Nanobody mutations at the C2 domain of human synaptotagmin-16

The starting design was a 119-residue nanobody that sat against the C2 domain of human synaptotagmin-16, using all three CDR loops and part of its framework. All structures and binding changes described here were computed, and none was confirmed by measurement.

Target sequence: KCGDLDVIFEYRAASQKLTVTIVRAQGLPDKDRSGVNSWQVHVVLLPGKKHRGRTNIQRGPNPVFREKVTFAKLEPRDVAACAVRFRLYAARKMTRERMMGEKLFYLSHLHPEGEMKVTL

Starting design: QLQLVESGGGLVQPGGSLRLSCEASGFTVSTYIMGWYRQAPGKQRELVAFINKDGSTEYADSVKGRFTISRDNAKNTVYLQMNSLRPEDTAIYYCAAVIRIEESLRFYWGKGTPVTVSS

Co-folded model of the target and the binder:
């Protein structure tokens, strides 16, 4: 485990949209372990690969993103069969990014208007 | 018409293995995302694994390392190899085809095959 993400899930059945807000990350590995102090979160709606988003790169031991990723055309009867995959990347200016952790959140476990912590 | 028929379920002891099969008709398995889901008594149906059109796979955390999804295009069949089975894996297992119509995802389900893992 490499840290926690604070996220907000909002599913609105009337508009068939799922919005995932990436609020912040905490408890990340220190610079000596990770080699970096810059972070980015990738979000994917599963199954499939095309429904994705990523945050801007944020610095610090507790990066604040406050970014939203919206997934449209999600029928209420199908949303519980989906999952959201979070990946935290250590971003580097001169080299490729390095994945530090990931977590799958199953939408069958979603509370209405849920705010939650996702452990990576 | 589109049909998915699962087979291979049964009763097995903890630590055992089973291989589930899902034979498709009315479409070609390589043209859609194919997946396995399971539903235990009193619980919601949950994702187990899926295989994308390009052959890449994804797994639920609870089965990663123990289960393997694969497909055989010549037989139009998708498999779930289940190893190191635990009582918590007891469920009805469903095959699914996930169809994208423009931006929408739609699911077609098989009838399910029961798997019981009991000491």
């Amino acid at each position: 485990k490499c840290g926690d993400l604070d996220v907000i899930f909002e599913y609105r059945a009337a508009s068939q949209k799922l919005t995932v807000t990436i609020v912040r990350a905490q408890g990340l590995p220190d610079k000596d372990r990770s080699g970096v102090n810059s972070w980015q979160v990738h979000v994917v709606l599963l199954p499939g690969k095309k429904h994705r988003g990523r945050t801007n790169i944020q610095r610090g031991p507790n990066p604040v993103f406050r970014e939203k990723v919206t997934f449209a055309k999600l029928e209420p009867r199908d949303v519980a069969a989906c999952a959201v995959r979070f990946r935290l990347y250590a971003a580097r200016k001169m080299t490729r990014e390095r994945m530090m952790g990931e977590k799958l959140f199953y939408l069958s476990h979603l509370h209405p208007e849920g705010e939650m912590k996702v452990t990576l | 018409q589109l049909q998915l028929v699962e087979s291979g379920g049964g009763l097995v002891q903890p630590g055992g293995s089973l291989r589930l099969s899902c034979e498709a008709s009315g479409f070609t398995v390589s043209t859609y995302i194919m997946g396995w889901y399971r539903q235990a008594p009193g619980k919601q149906r949950e994702l187990v694994a899926f295989i994308n059109k390009d052959g890449s796979t994804e797994y639920a955390d609870s089965v990663k390392g123990r289960f393997t999804i694969s497909r055989d295009n010549a037989k139009n069949t998708v498999y779930l190899q289940m190893n190191s089975l635990r009582p918590e894996d007891t469920a009805i297992y469903y095959c699914a085809a996930v169809i994208r119509i423009e931006e929408s995802l739609r699911f077609y389900w098989g009838k399910g095959t029961p798997v019981t893992v009991s000491s």

Numbering is sequential along each chain and follows no antibody scheme. Residues belong to the binder unless marked as the target's.

Ile33, Phe50, Val98 and Phe107 gathered around target Pro47, while Tyr37, Phe107 and Trp109 rested against target Ala81. In CDR2, Asn52, Asp54 and Ser56 met target Lys49, and Glu58 formed a salt bridge with target Arg85. In CDR3, Arg100 hydrogen-bonded to target His51 and Glu103 lay against target Lys73.

The first trial introduced F50W/Y59F, which left predicted affinity about unchanged. Trp50 covered target Leu46 and Pro47 as Phe50 had, suggesting that either aromatic ring suited this nonpolar patch. Framework position 59 only grazed target Leu104, with or without its hydroxyl. Target Lys49 exchanged its bonds to Asp54 and Ser56 for a salt bridge to Glu58. The starting sequence remained the working design.

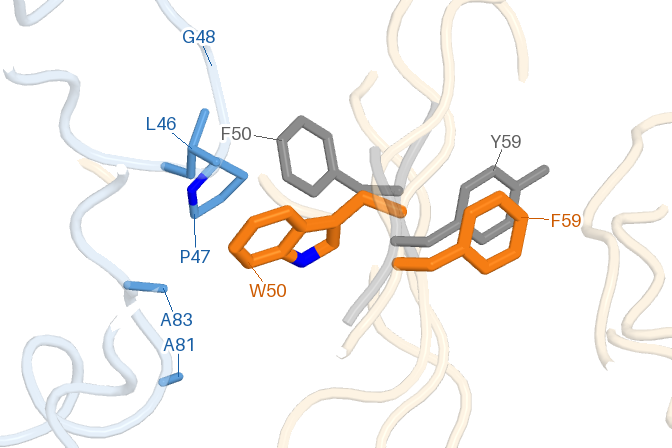
F50W/Y59F near target Leu46, Pro47 and Ala81, with old side chains in gray, new ones in orange and target residues in blue. Dashes in these pictures mark polar contacts in a single prediction; the text counts only contacts that most of the models share.

According to the prediction, E103D/S104G made the binder no better or worse at holding the target. The shorter Asp103 still leaned on target Lys73, and Gly104 only brushed target Ala72 and Lys73. Neighbouring Glu102 gained a salt bridge to that lysine without evident benefit, and the pair was not kept.

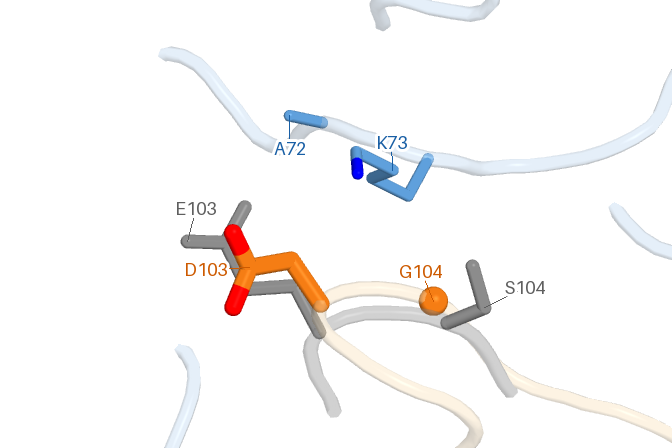
E103D/S104G beside target Ala72 and Lys73.

Modelled binding after N52Y/V98W/R100Q/L105N remained comparable. Tyr52 hydrogen-bonded to the backbone of target Pro47, and Trp98 preserved the contact with that proline. However, Gln100 let go of target His51, and Asp54 and Ser56 ceded target Lys49 to Glu58. Gains and losses may have cancelled, and the working design stood.

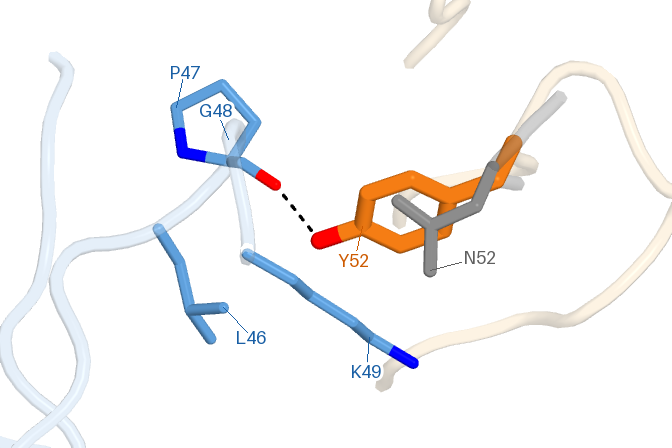
N52Y beside target Pro47, Gly48 and Lys49.

When S56F/F107G was introduced, binding was predicted to weaken greatly, and the pair was dropped. The variant could not be placed reliably on the target. Ser56 had hydrogen-bonded to target Lys49, and Phe107 had lain across target Pro47, Asp78, Ala81 and Cys82. Glycine would leave that largely nonpolar surface uncovered, though the bulky ring at 56 could also have been responsible.

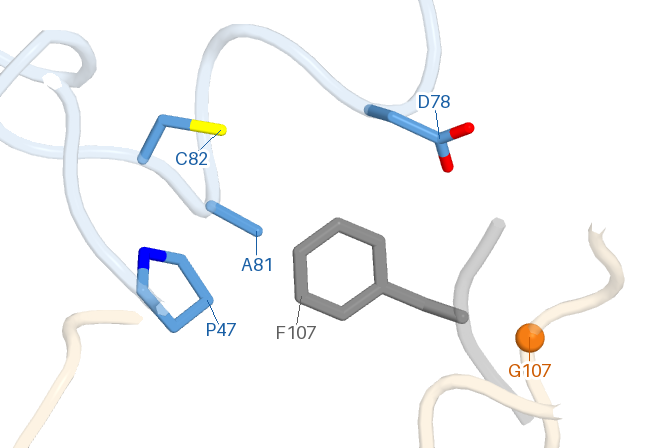
F107G laid onto the earlier design's pose, with target Pro47, Asp78, Ala81 and Cys82.

With D54E/R106K, the binder was expected to bind about equally well. Glu54 retained the salt bridge to target Lys49. Arg106 had sat near the like charge of target Arg77, whereas Lys106 paired with target Glu75. This apparently better charge match brought no clear gain, and neither mutation was retained.

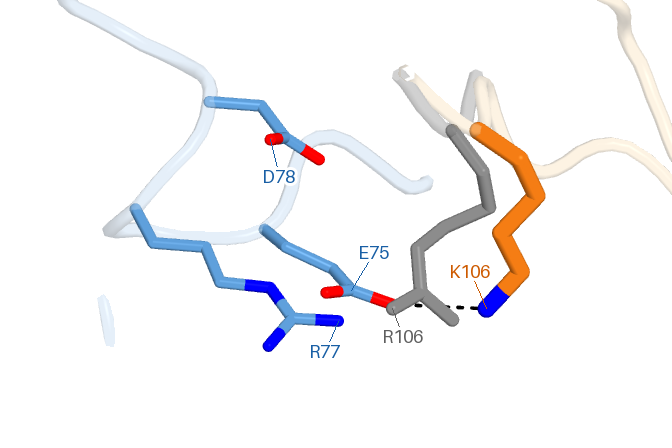
R106K near target Glu75, Arg77 and Asp78.

The next trial evaluated S56W/F107R. This binder was predicted to bind far more weakly than the working design, had no dependable placement and was discarded. Arginine put a charge where Phe107 had covered target Pro47 and Ala81, probably a poor fit, but a large residue at 56 again confounded the result.

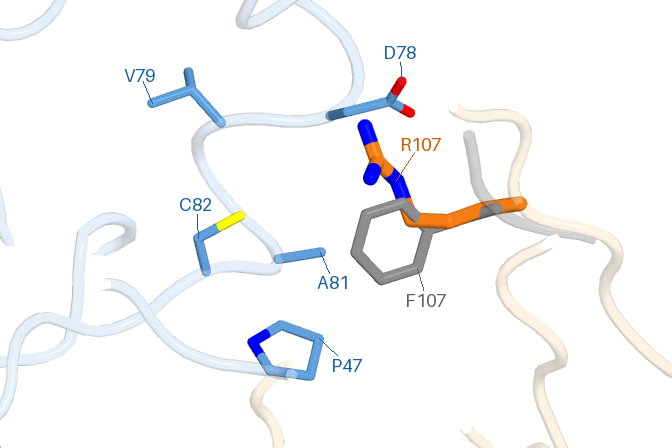
F107R laid onto the earlier design's pose, near target Pro47, Asp78 and Ala81.

S56I/R106Q sharply lowered predicted affinity and was not kept. The binding geometry was uncertain even though Phe107 was intact. Position 106 had accepted lysine, and the Ser56 bond to target Lys49 had been lost before without harm, so hydrophobic bulk at 56 was a plausible cause. Losing the positive charge at 106 could not be excluded.

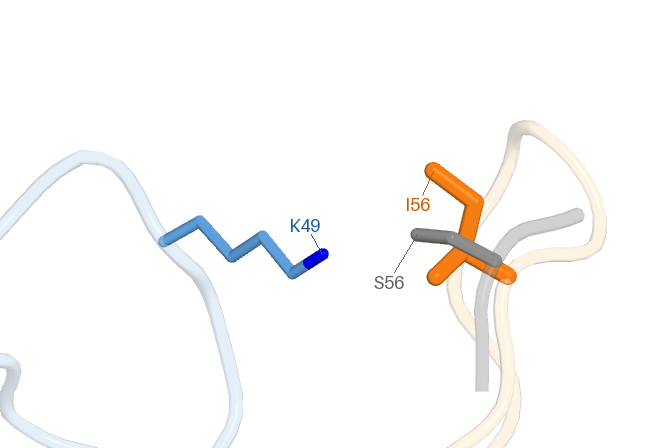
S56I beside target Lys49.

According to the prediction, I33N/D54P made the binder much worse at holding the target. No reliable complex emerged, and the pair was dropped. Asparagine replaced a hydrophobic CDR1 contact with target Pro47, while proline removed the charge facing target Lys49 and may have distorted CDR2. Their effects could not be separated.

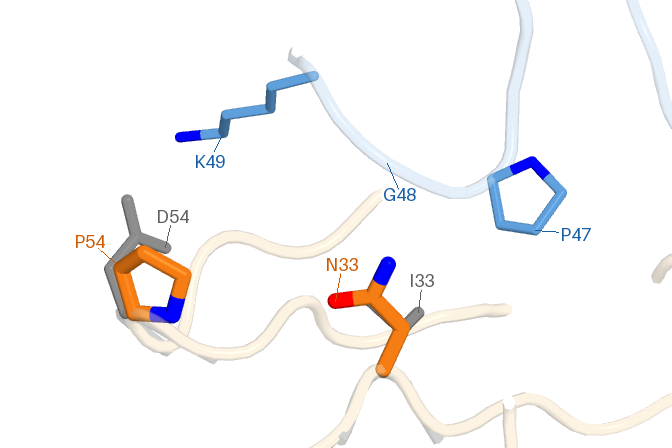
I33N/D54P laid onto the earlier design's pose, with target Pro47, Gly48 and Lys49.

Computed binding after F50S/N52Q/E103W/L105K deteriorated severely, leaving the working design in place. With no trustworthy structure, the cause was uncertain. Serine removed the ring that had covered target Leu46 and Pro47, but the added bulk at 103 or the positive charge at 105, both near target Lys73, might also have hurt.

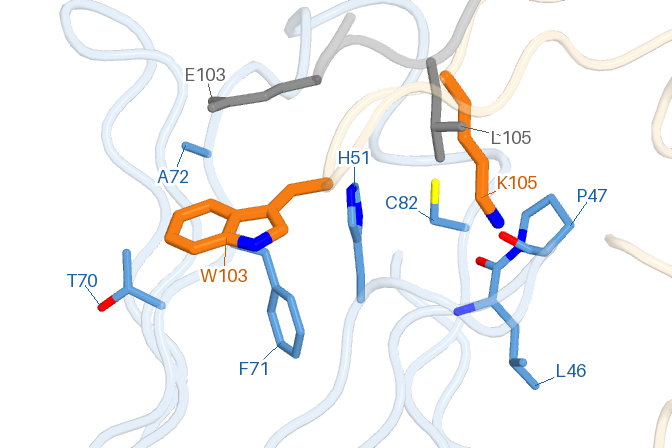
E103W/L105K laid onto the earlier design's pose, near target Pro47, His51, Phe71 and Ala72.

When N52D/S104G was introduced, binding was predicted to stay about the same. Asn52 had rested on target Lys49, but Asp52 only skimmed it, and Asp54 lost its salt bridge there. Gly104 made faint contacts, while Glu102 paired with target Lys73. One salt bridge may have offset the other, and the pair was not adopted.

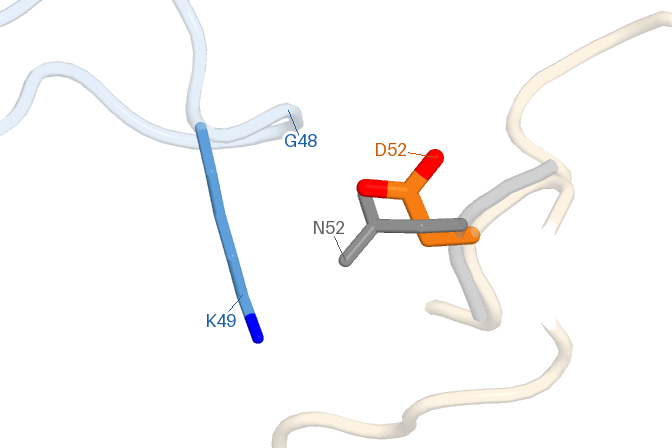
N52D beside target Gly48 and Lys49.

With N52S/Y59F/S104T/F107L, the binder was expected to bind about as well as before, so the working design stood. Ser52 lost contact with target Lys49, and Leu107 retained only the contact with target Asp78. Meanwhile Thr104 reached target Glu75, and framework Glu46 and Leu47 engaged target Tyr106. A smaller hydrophobic residue at 107 thus seemed tolerable, perhaps helped by those additions.

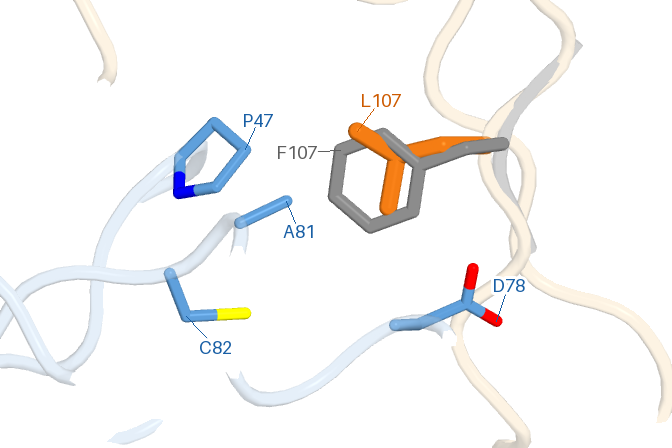
F107L with target Pro47, Asp78, Ala81 and Cys82.

The next trial evaluated I101V/E103G. This binder was predicted to bind more strongly and became the working design. Position 101 had no lasting target contact before or after. Gly103 gave up most of the glutamate's contact with target Lys73, while the backbone of Glu102 gained a hydrogen bond to that lysine. Glycine's flexibility may have let CDR3 settle more favourably, although neither mutation was tested alone.

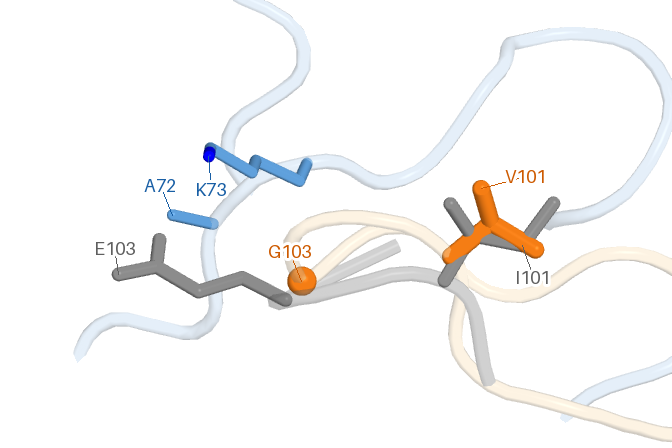
I101V/E103G near target Ala72 and Lys73.

F50Q/R100K greatly lowered predicted affinity and was discarded, with no convincing arrangement on the target. Phe50 had covered target Leu46, Pro47 and Gly48, and Arg100 had bonded to target His51. That bond had been dispensable earlier, which pointed to position 50, where tryptophan was tolerated but both polar replacements accompanied large losses.

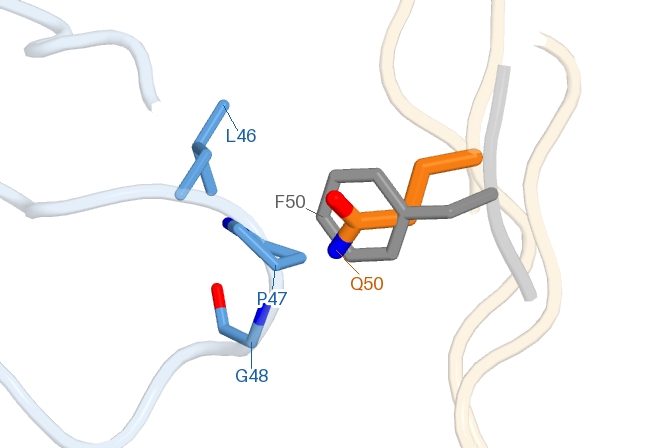
F50Q beside target Leu46, Pro47 and Gly48.

According to the prediction, S104G/L105R left the hold on the target essentially unchanged. Where Leu105 had made only glancing contacts, Arg105 lay against target Leu45 and hydrogen-bonded to the target's His51 and Pro47 backbone. Arg100 lost its own bond to that histidine, so one arginine may simply have displaced the other. Gly104 remained loosely engaged, and neither mutation was carried forward.

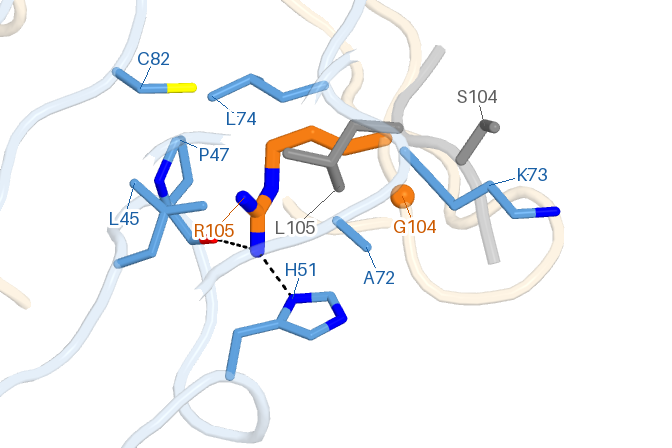
S104G/L105R near target Leu45, Pro47, His51 and Lys73.

Modelled binding after N52D/V98I/R100N/S104G improved, and all four mutations entered the working design. Asp52 stayed peripheral, and Ile98 kept the contact with target Pro47. Asn100 preserved a hydrogen bond to target His51 and also rested on target Lys50. The backbones of Val101 and Gly104 now bonded to target His51, and those of Gly103 and Gly104 to the backbone of target Ala72. Asp54 lost its salt bridge and Glu102 its backbone bond. Smaller side chains apparently let the CDR3 main chain approach the target. Since S104G had appeared in three neutral trials, any benefit probably depended on its neighbours.

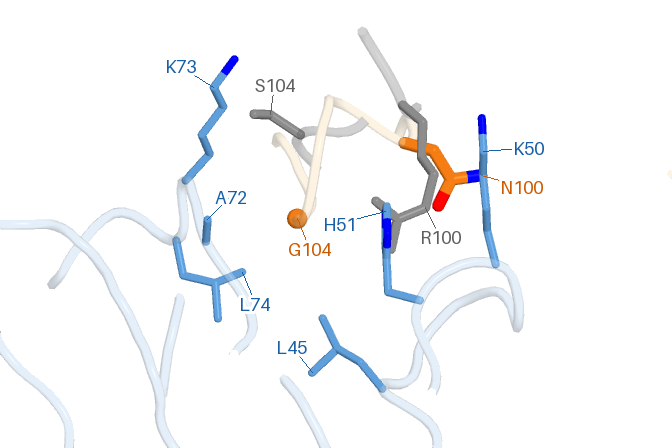
R100N/S104G with target Lys50, His51 and Ala72, the old binder laid onto the new pose.

When K53I/I99A was introduced, binding was predicted to improve, and this variant became the working design. Neither position 53 in CDR2 nor 99 in CDR3 steadily touched the target, before or after. Elsewhere, Phe50 gained contact with target Gly48, and Asp54 recovered its salt bridge to target Lys49. The effect was presumably indirect, and the contacts did not reveal which mutation mattered.

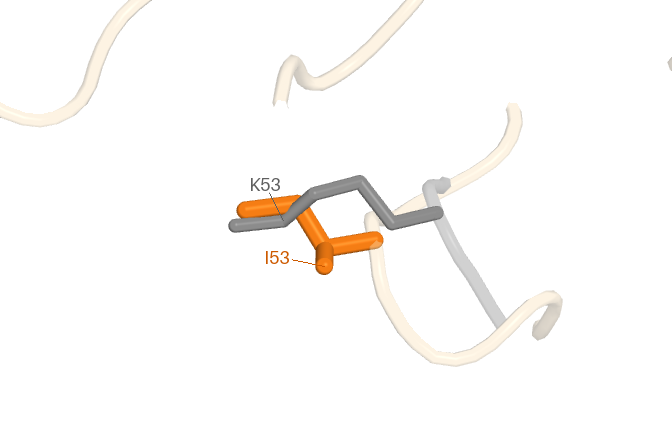
K53I, with no target residue close enough to be drawn.

With D54E/G104S, the binder was expected to bind far worse, and the pair was rejected. Glu54 no longer held target Lys49. Ser104 leaned on target Lys73 but lacked the glycine's backbone bonds to target His51 and Ala72, and Asn100 and Val101 also lost their bonds to that histidine. D54E had been tolerated earlier, suggesting that the rearranged CDR3 now depended on Gly104, though the broken salt bridge may have contributed.

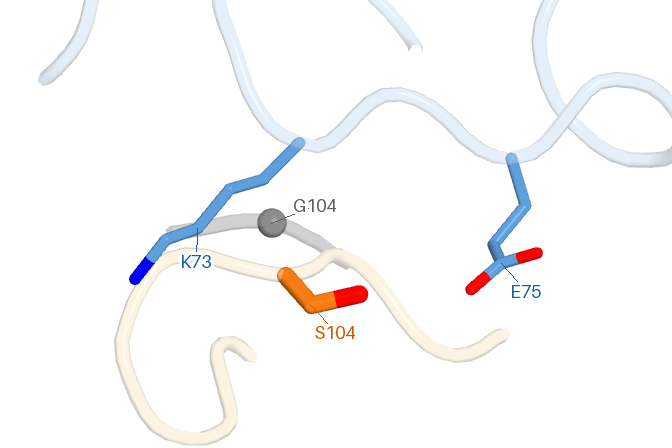
G104S near target Lys73 and Glu75, the old binder laid onto the new pose.

The next trial evaluated N100H/G103Y. This binder was predicted to bind much more weakly than the working design and was not kept. His100 still touched target Lys50 but lost the hydrogen bond to target His51. Tyr103 kept the backbone bond to target Ala72 and added packing there, while Glu102 gained a salt bridge to target Lys73. These contacts did not explain so large a drop, although strain from larger side chains in the loop was one possibility.

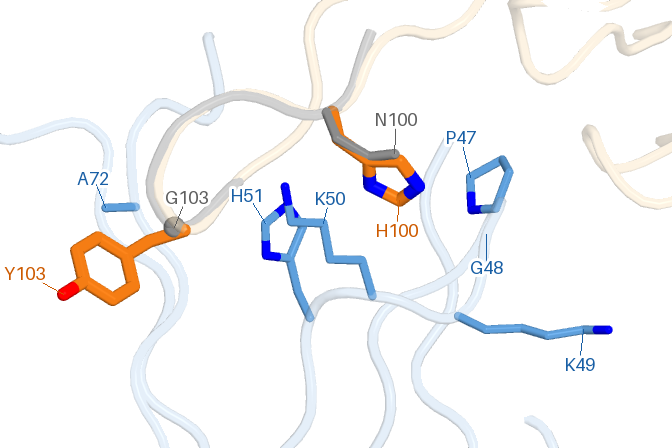
N100H/G103Y near target Lys50, His51 and Ala72.

The best design overall carried N52D/K53I/V98I/I99A/R100N/I101V/E103G/S104G. It was predicted to bind far better than the starting design, and its interface was modelled with confidence.

Final design: QLQLVESGGGLVQPGGSLRLSCEASGFTVSTYIMGWYRQAPGKQRELVAFIDIDGSTEYADSVKGRFTISRDNAKNTVYLQMNSLRPEDTAIYYCAAIANVEGGLRFYWGKGTPVTVSS

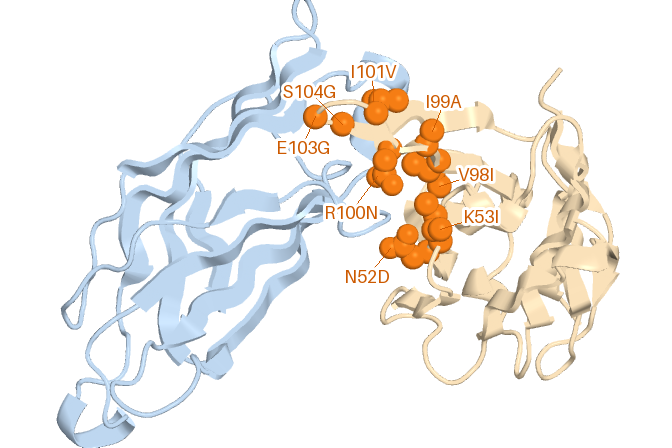
The final complex, with the target in pale blue, the binder in pale orange and side chains that differ from the start as orange spheres.

The predictions favoured a hydrophobic cover over target Pro47 and Ala81: Ile33, an aromatic ring at 50, and nonpolar residues at 98 and 107, supported by framework Tyr37 and Trp109. Acidic Asp54 and Glu58 complemented target Lys49 and Arg85, although extra salt bridges elsewhere did not reliably help. In CDR3, the favoured combination was a compact hydrogen-bonding Asn100, Val101 and glycines at 103 and 104, with the loop's backbone engaging target His51 and Ala72 and Leu105 resting on target Leu45.

Because every trial combined mutations, what to avoid could only be inferred. The predictions disfavoured variants with polar residues at 33 or 50, proline at 54, hydrophobic bulk at 56, glycine or arginine at 107, or larger side chains at 100, 103 and 104 once the CDR3 backbone lay against the target.